# Shaping a nanobody against a DUF370 protein

An arginine on a loop of the target, a DUF370 domain-containing protein from Eubacteriales, meets several side chains of the nanobody edited here. All structures and binding effects are computed estimates that experiments would need to confirm.

Target: MILHIGAREMVFLKDIVAIIRYEGLSQSKDGKSYLGELKAQNHLVDISGGRPSSLVVLKDGRCYLSAISAPTLLHRYEEGGLLDGDEQL

Starting nanobody: QVQLVESGGGLVQAGGSLRLSCAASGITFSIDEMAWYRQDPGKQRALVARIYTDGNANYDDSVKGRFTISRDNAKNTVHLQMNSLKPEDTAVYYCNAFIARTLEEYWGQGTQVTVSS

Modelled complex:
Amino acid sequence: MILHIGAREMVFLKDIVAIIRYEGLSQSKDGKSYLGELKAQNHLVDISGGRPSSLVVLKDGRCYLSAISAPTLLHRYEEGGLLDGDEQL
Amino acid sequence: QVQLVESGGGLVQAGGSLRLSCAASGITFSIDEMAWYRQDPGKQRALVARIYTDGNANYDDSVKGRFTISRDNAKNTVHLQMNSLKPEDTAVYYCNAFIARTLEEYWGQGTQVTVSS
């Protein structure tokens, strides 16, 4: 099962740890520190085109800044996402 | 058969406005990303604006505040409202659709936009 997170990127649902609203995160002292640490570690990938709406956190420590809203991504996650690619493995 | 058809291009004076439209037909799955690209002679196509199903959008820096992308999910249409046009906006504009379920990408034929002084 996969989730489309924007800019043609897909991730496996099983790899997702959290989906977080960017606005709340970017406006808090702790959230800004967390984002700064991710960037310093090269774990933050911006696929939002500079207008993030959500942060998608993966098990391996990678995080994506997505332009898709956290409510939309969470709704899709809770519905089970998409099947793995069009090839069906 | 999937087709994307652009309309609304043309010749306009600098400072003017145009509205590009694109209708997708033959679609069997939801279109996750709809976008407008531009192409200058001898160059690769470049993203102008992209919009997701929730209405959130990305813009190239050169068009922010002047262009607005919008979509109608029920009709599978995307629009680009181009305001405060400049001669450097002159290009062929292409509609693009991406379907995440199938990893398929479709392009329109392109529509010419020409902005004169």

Numbering is sequential along each chain, rather than by an antibody scheme. Each round edits the parent, the best design so far.

## Round 1: Thr53Gln

Does Thr53Gln make the binder stick better?

Result: No, predicted binding worsens. The binder's CDR2 Thr53 hydrogen-bonds to the target's helical Arg76. Glutamine is also polar but may overshoot, and the variant has no reliable pose.

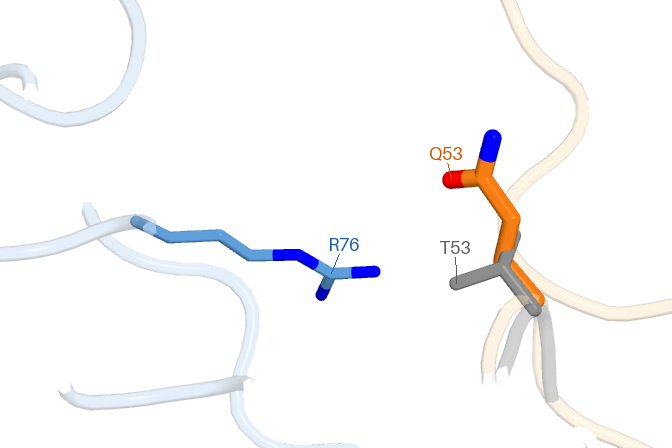
Thr53Gln overlaid on the parent's pose near Arg76, with the old side chain gray, the new one orange and target residues blue. Dashes in these pictures mark polar contacts in a single prediction; the text counts only contacts that most of the models share.

## Round 2: Asp54Tyr

Is Asp54Tyr bad news for binding?

Result: Yes, it is predicted to be. In CDR2, Asp54 hydrogen-bonds to the side chain and backbone of target Ser69 and rests against Ile68 and Thr72. A bulky ring probably cannot reproduce those bonds, and the model finds no convincing placement.

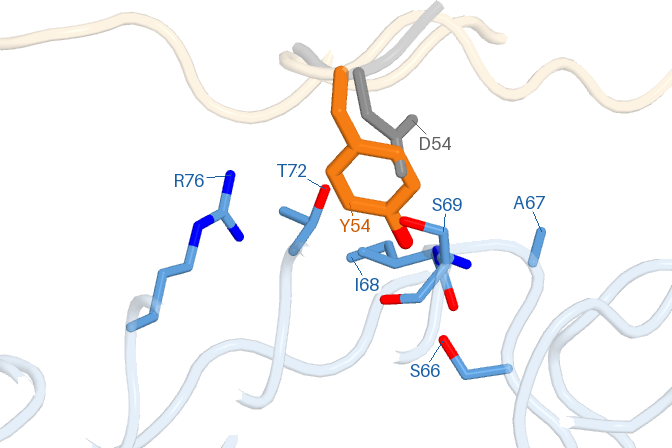
Asp54Tyr overlaid on the parent's pose near target Ile68, Ser69 and Thr72.

## Round 3: Glu33Asp

Can Glu33Asp be regarded as beneficial?

Result: No, it is computed to be detrimental. In CDR1, Glu33 hydrogen-bonds to target His4 and the backbone of Ala7 and Arg8, packing against all three. Aspartate keeps the charge but probably falls short, and the pose becomes uncertain.

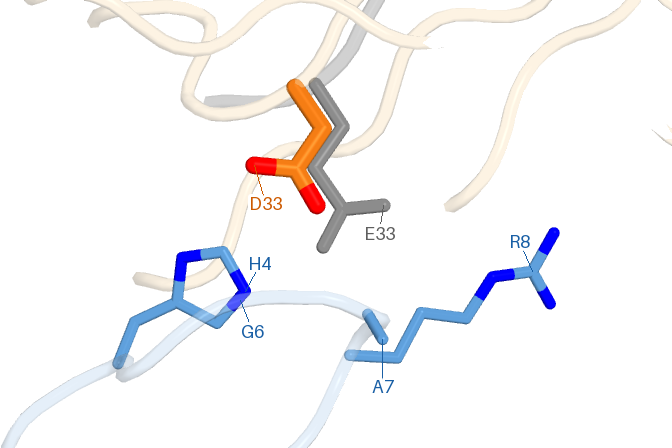
Glu33Asp beside target His4, Ala7 and Arg8.

## Round 4: Glu33Met

Does Glu33Met hurt binding?

Result: Yes, predicted binding suffers, again without a dependable pose. Methionine has the length but no carboxylate. Taken with round 3, this suggests that the target's His4 and neighboring loop need both reach and hydrogen-bond acceptors.

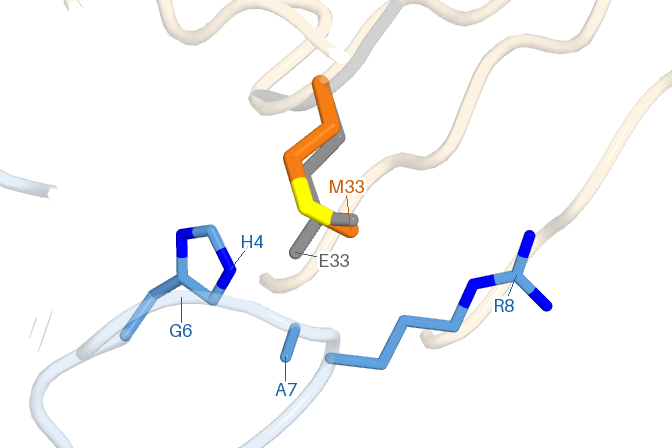
Glu33Met overlaid on the parent's pose near target His4, Ala7 and Arg8.

## Round 5: Tyr59Asp

Does Tyr59Asp make the binder stick better?

Result: Yes, predicted binding improves, and the edit is carried forward. Tyr59, in CDR2, grazes target Arg51; aspartate grazes Gly49 too. The binder's Asn58 now packs against target Ser48 and Gly49, and its Arg50 against Ala7. A smaller, acidic residue may let the loop settle closer.

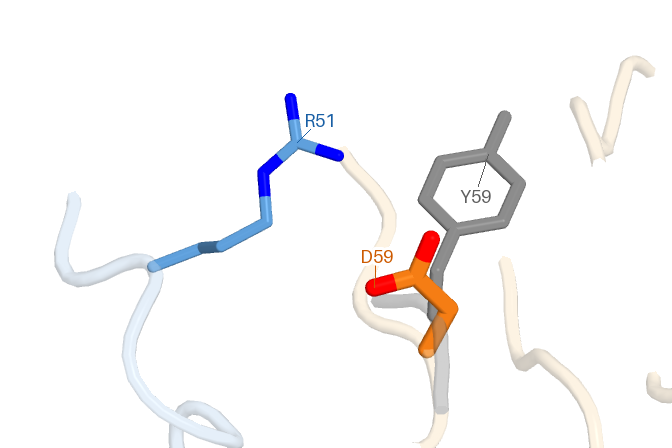
Tyr59Asp beside target Arg51.

## Round 6: Asp54Leu

Is Asp54Leu bad news for binding?

Result: Yes, very bad news in the prediction, with no trustworthy pose. Leucine resembles aspartate in shape but cannot accept hydrogen bonds from target Ser69. Alongside the tyrosine result, this points to a need for a small polar group.

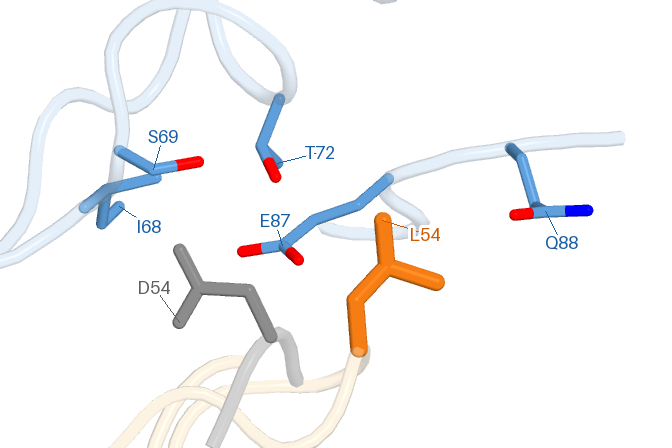
Asp54Leu beside target Ile68, Ser69 and Thr72.

## Round 7: Phe98Ala

Can Phe98Ala be regarded as beneficial?

Result: No, it is modelled as highly detrimental. The CDR3 ring lies against target Arg8 and Met10. Alanine presumably leaves that surface uncovered, and no clear binding arrangement emerges.

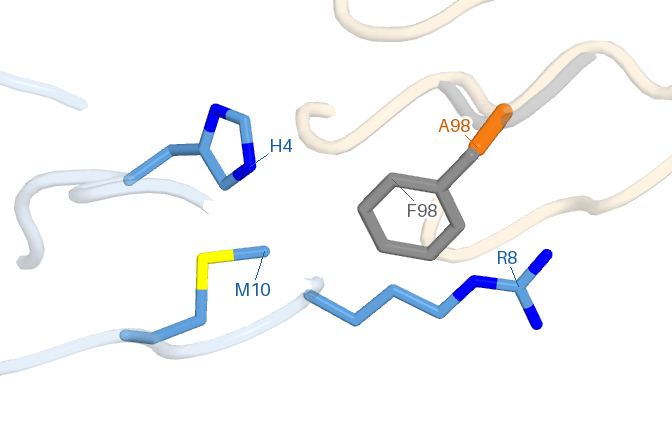
Phe98Ala overlaid on the parent's pose near target His4, Arg8 and Met10.

## Round 8: Asp59Phe

Does Asp59Phe hurt binding?

Result: Yes, computed binding weakens. Phenylalanine only brushes target Arg51, and the binder's Asn58 loses its packing against Gly49. Both aromatics trail aspartate here, perhaps through bulk or lack of charge, although Asp59 shows no salt bridge.

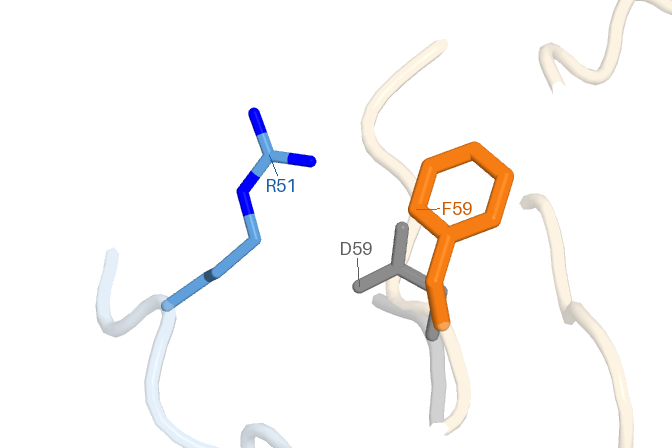
Asp59Phe beside target Arg51.

## Round 9: Phe98Trp

Does Phe98Trp make the binder stick better?

Result: Yes, predicted binding improves greatly, giving a new parent. Tryptophan keeps the packing against target Arg8 and Met10 and adds His4. The binder's Arg50 also no longer sits close to the like-charged Arg8. Broader coverage plausibly explains the gain, consistent with alanine's poor showing.

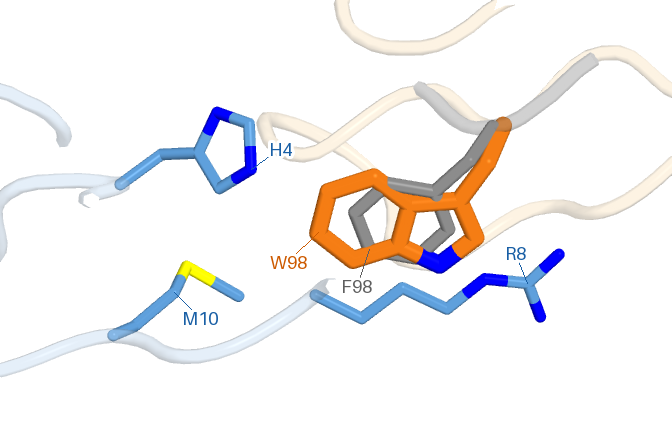
Phe98Trp beside target His4, Arg8 and Met10.

## Round 10: Glu105Thr

Is Glu105Thr bad news for binding?

Result: Yes, the predicted loss is large. Glu105, in CDR3, forms a salt bridge with target Arg8. Neutral threonine cannot pair with that charge, which may explain why the complex is no longer modelled with confidence.

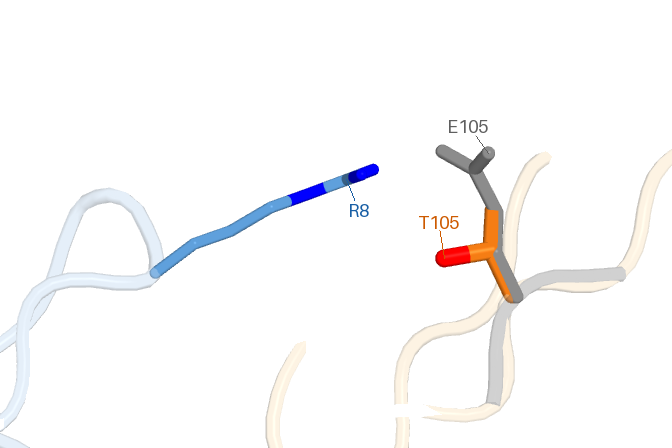
Glu105Thr overlaid on the parent's pose near target Arg8.

## Round 11: Asn56His

Can Asn56His be regarded as beneficial?

Result: No, it is predicted to be strongly detrimental. In CDR2, Asn56 hydrogen-bonds to both target Ser53 and the backbone of Ala67. Histidine keeps only the Ser53 bond. A new bond from binder Asp54 to target Thr72 apparently cannot compensate.

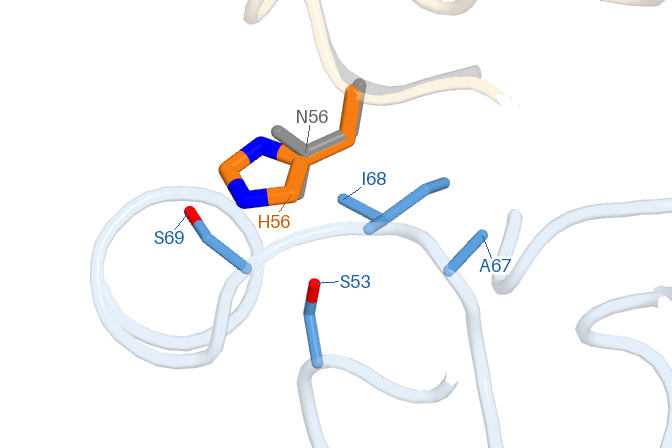
Asn56His beside target Ser53 and Ala67.

## Round 12: Ala100Met

Does Ala100Met hurt binding?

Result: Yes, predicted binding falls sharply. Ala100, in CDR3, sits against target His4. The longer methionine probably crowds this spot, though the variant's pose is too uncertain to confirm a clash.

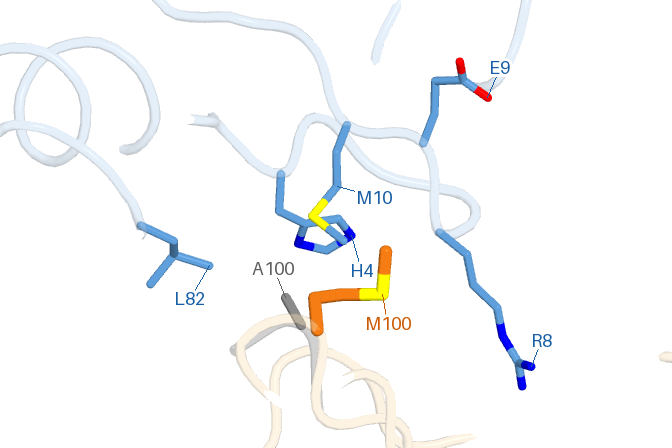
Ala100Met overlaid on the parent's pose near target His4, Met10 and Leu82.

## Round 13: Arg50Ile

Does Arg50Ile make the binder stick better?

Result: No, modelled binding worsens. Arg50, in CDR2, packs against target Ala7, whereas the shorter isoleucine makes no lasting contact. Binder Glu33 gains a salt bridge with target Arg8, but this seemingly does not make up for the lost reach.

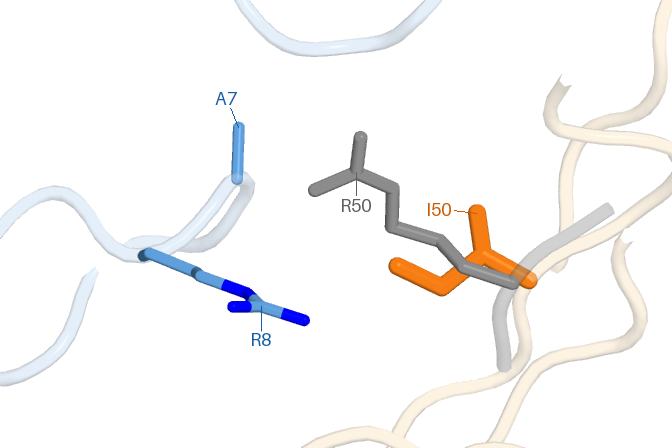
Arg50Ile beside target Ala7 and Arg8.

## Round 14: Asn96Gln

Is Asn96Gln bad news for binding?

Result: Yes, the computed penalty is large. Asn96, in CDR3, hydrogen-bonds to target Arg8. Glutamine carries the same amide one carbon farther out, yet yields no reliable pose, suggesting that exact placement matters.

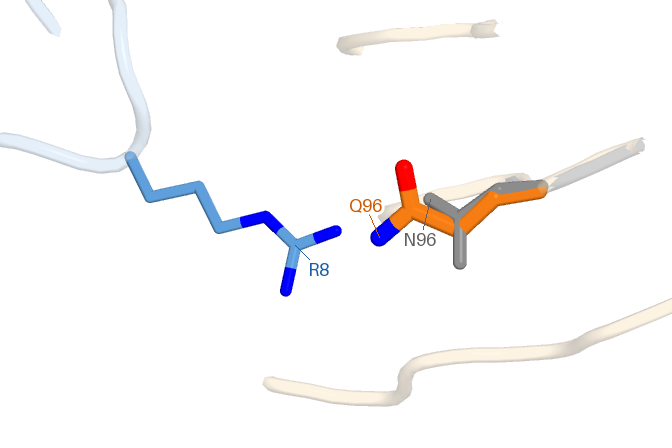
Asn96Gln overlaid on the parent's pose near target Arg8.

## Round 15: Glu105Asp

Can Glu105Asp be regarded as beneficial?

Result: No, it is predicted to be inconsequential, so the parent keeps glutamate. Aspartate preserves the salt bridge with target Arg8, and binder Arg101 gains packing against target Leu82. Given the threonine result, charge appears to matter more than length.

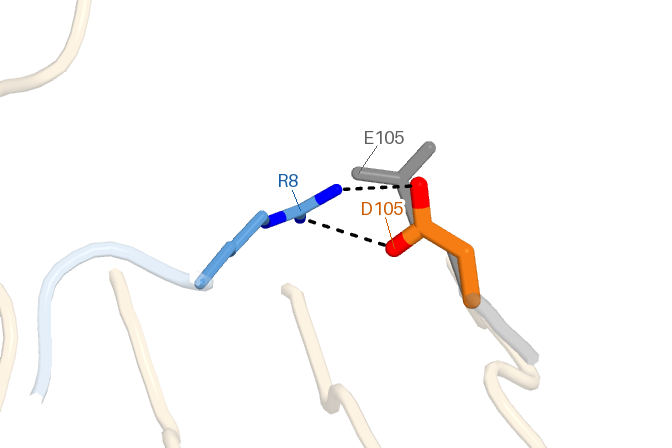
Glu105Asp beside target Arg8.

## Round 16: Ser30Arg

Does Ser30Arg hurt binding?

Result: No, it is predicted to help, and it joins the parent. Ser30, in CDR1, has no steady partner; arginine packs against target Arg76 despite their like charges. Binder Asp32 gains a salt bridge with Arg76, while Asp54 loses its packing against Thr72. The new contacts probably outweigh that loss and the repulsion.

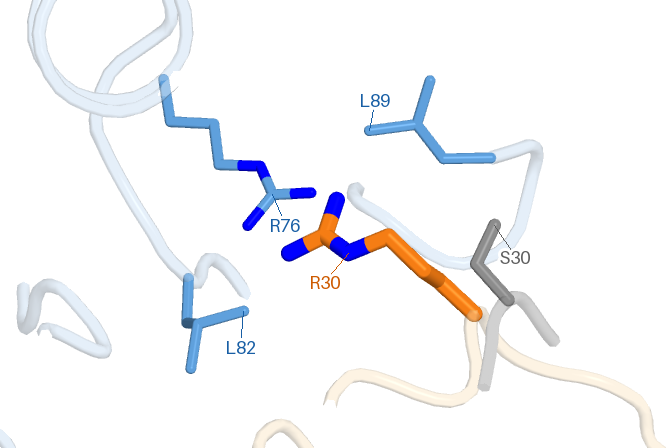
Ser30Arg beside target Arg76 and Leu82.

## Round 17: Asn56Thr

Does Asn56Thr make the binder stick better?

Result: No, predicted binding becomes much worse. Threonine keeps the backbone bond to target Ala67 but loses Ser53, the reverse of histidine. Binder Asp54 gains contact with Thr72, but the Arg30 packing and Asp32 salt bridge with Arg76 disappear, as does Asn58's packing against Gly49. Asparagine's amide seems valuable because it holds both partners.

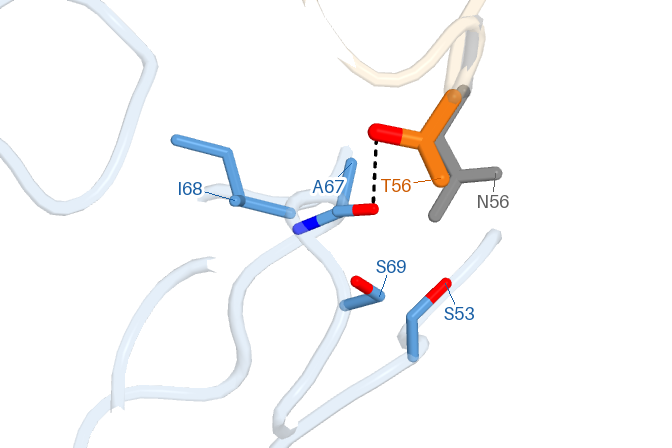
Asn56Thr beside target Ser53 and Ala67.

## Round 18: Asp32Arg

Is Asp32Arg bad news for binding?

Result: Yes, a steep decline is predicted, and the pose is unresolved. The edit replaces the CDR1 acid paired with target Arg76 by a positive charge. With binder Arg30 already nearby, repulsion is a likely cause.

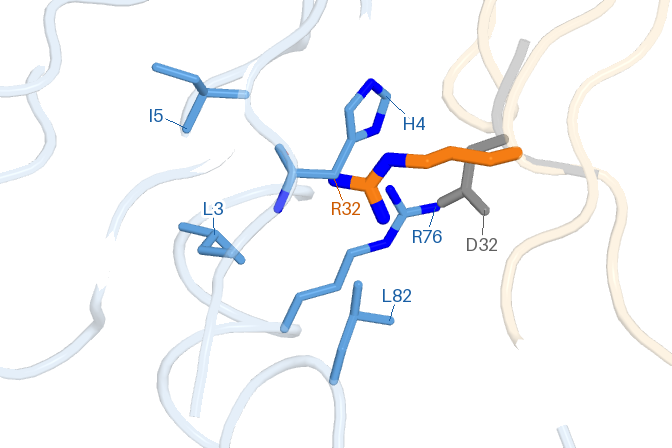
Asp32Arg overlaid on the parent's pose near target His4 and Arg76.

## The final design

The best design comes from round 16 and carries Ser30Arg, Tyr59Asp and Phe98Trp. Its interface is modelled confidently, and its predicted binding is far better than the starting nanobody's.

Final nanobody: QVQLVESGGGLVQAGGSLRLSCAASGITFRIDEMAWYRQDPGKQRALVARIYTDGNANDDDSVKGRFTISRDNAKNTVHLQMNSLKPEDTAVYYCNAWIARTLEEYWGQGTQVTVSS

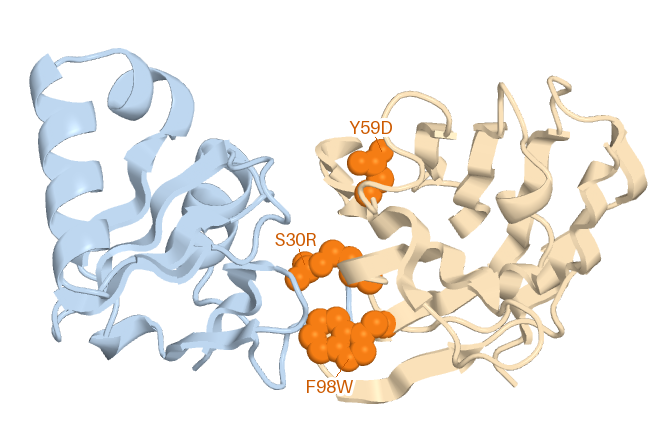
The final complex, with the target pale blue, the binder pale orange and side chains that differ from the start as orange spheres.

## What this target wants

Around the target's His4, Arg8 and Met10, the predictions favor a broad aromatic at binder position 98, glutamate at 33, asparagine at 96, either acid at 105 and a small residue at 100. Arg50 supplies the reach to target Ala7. Binder Tyr52 also packs in this region but is never varied.

Along CDR2, they favor compact hydrogen-bonding side chains: Thr53 for target Arg76, Asp54 for Ser69, and Asn56 for both Ser53 and Ala67. At peripheral position 59, aspartate is preferred to an aromatic. Target Arg76 is also well served by an acid at binder position 32 with arginine packing from 30.

The predictions argue against removing the acids that face these arginines, replacing hydrogen-bonding groups with hydrophobic ones, shrinking position 98 or enlarging 100. Even a one-carbon change in length is disfavored at 33 and 96.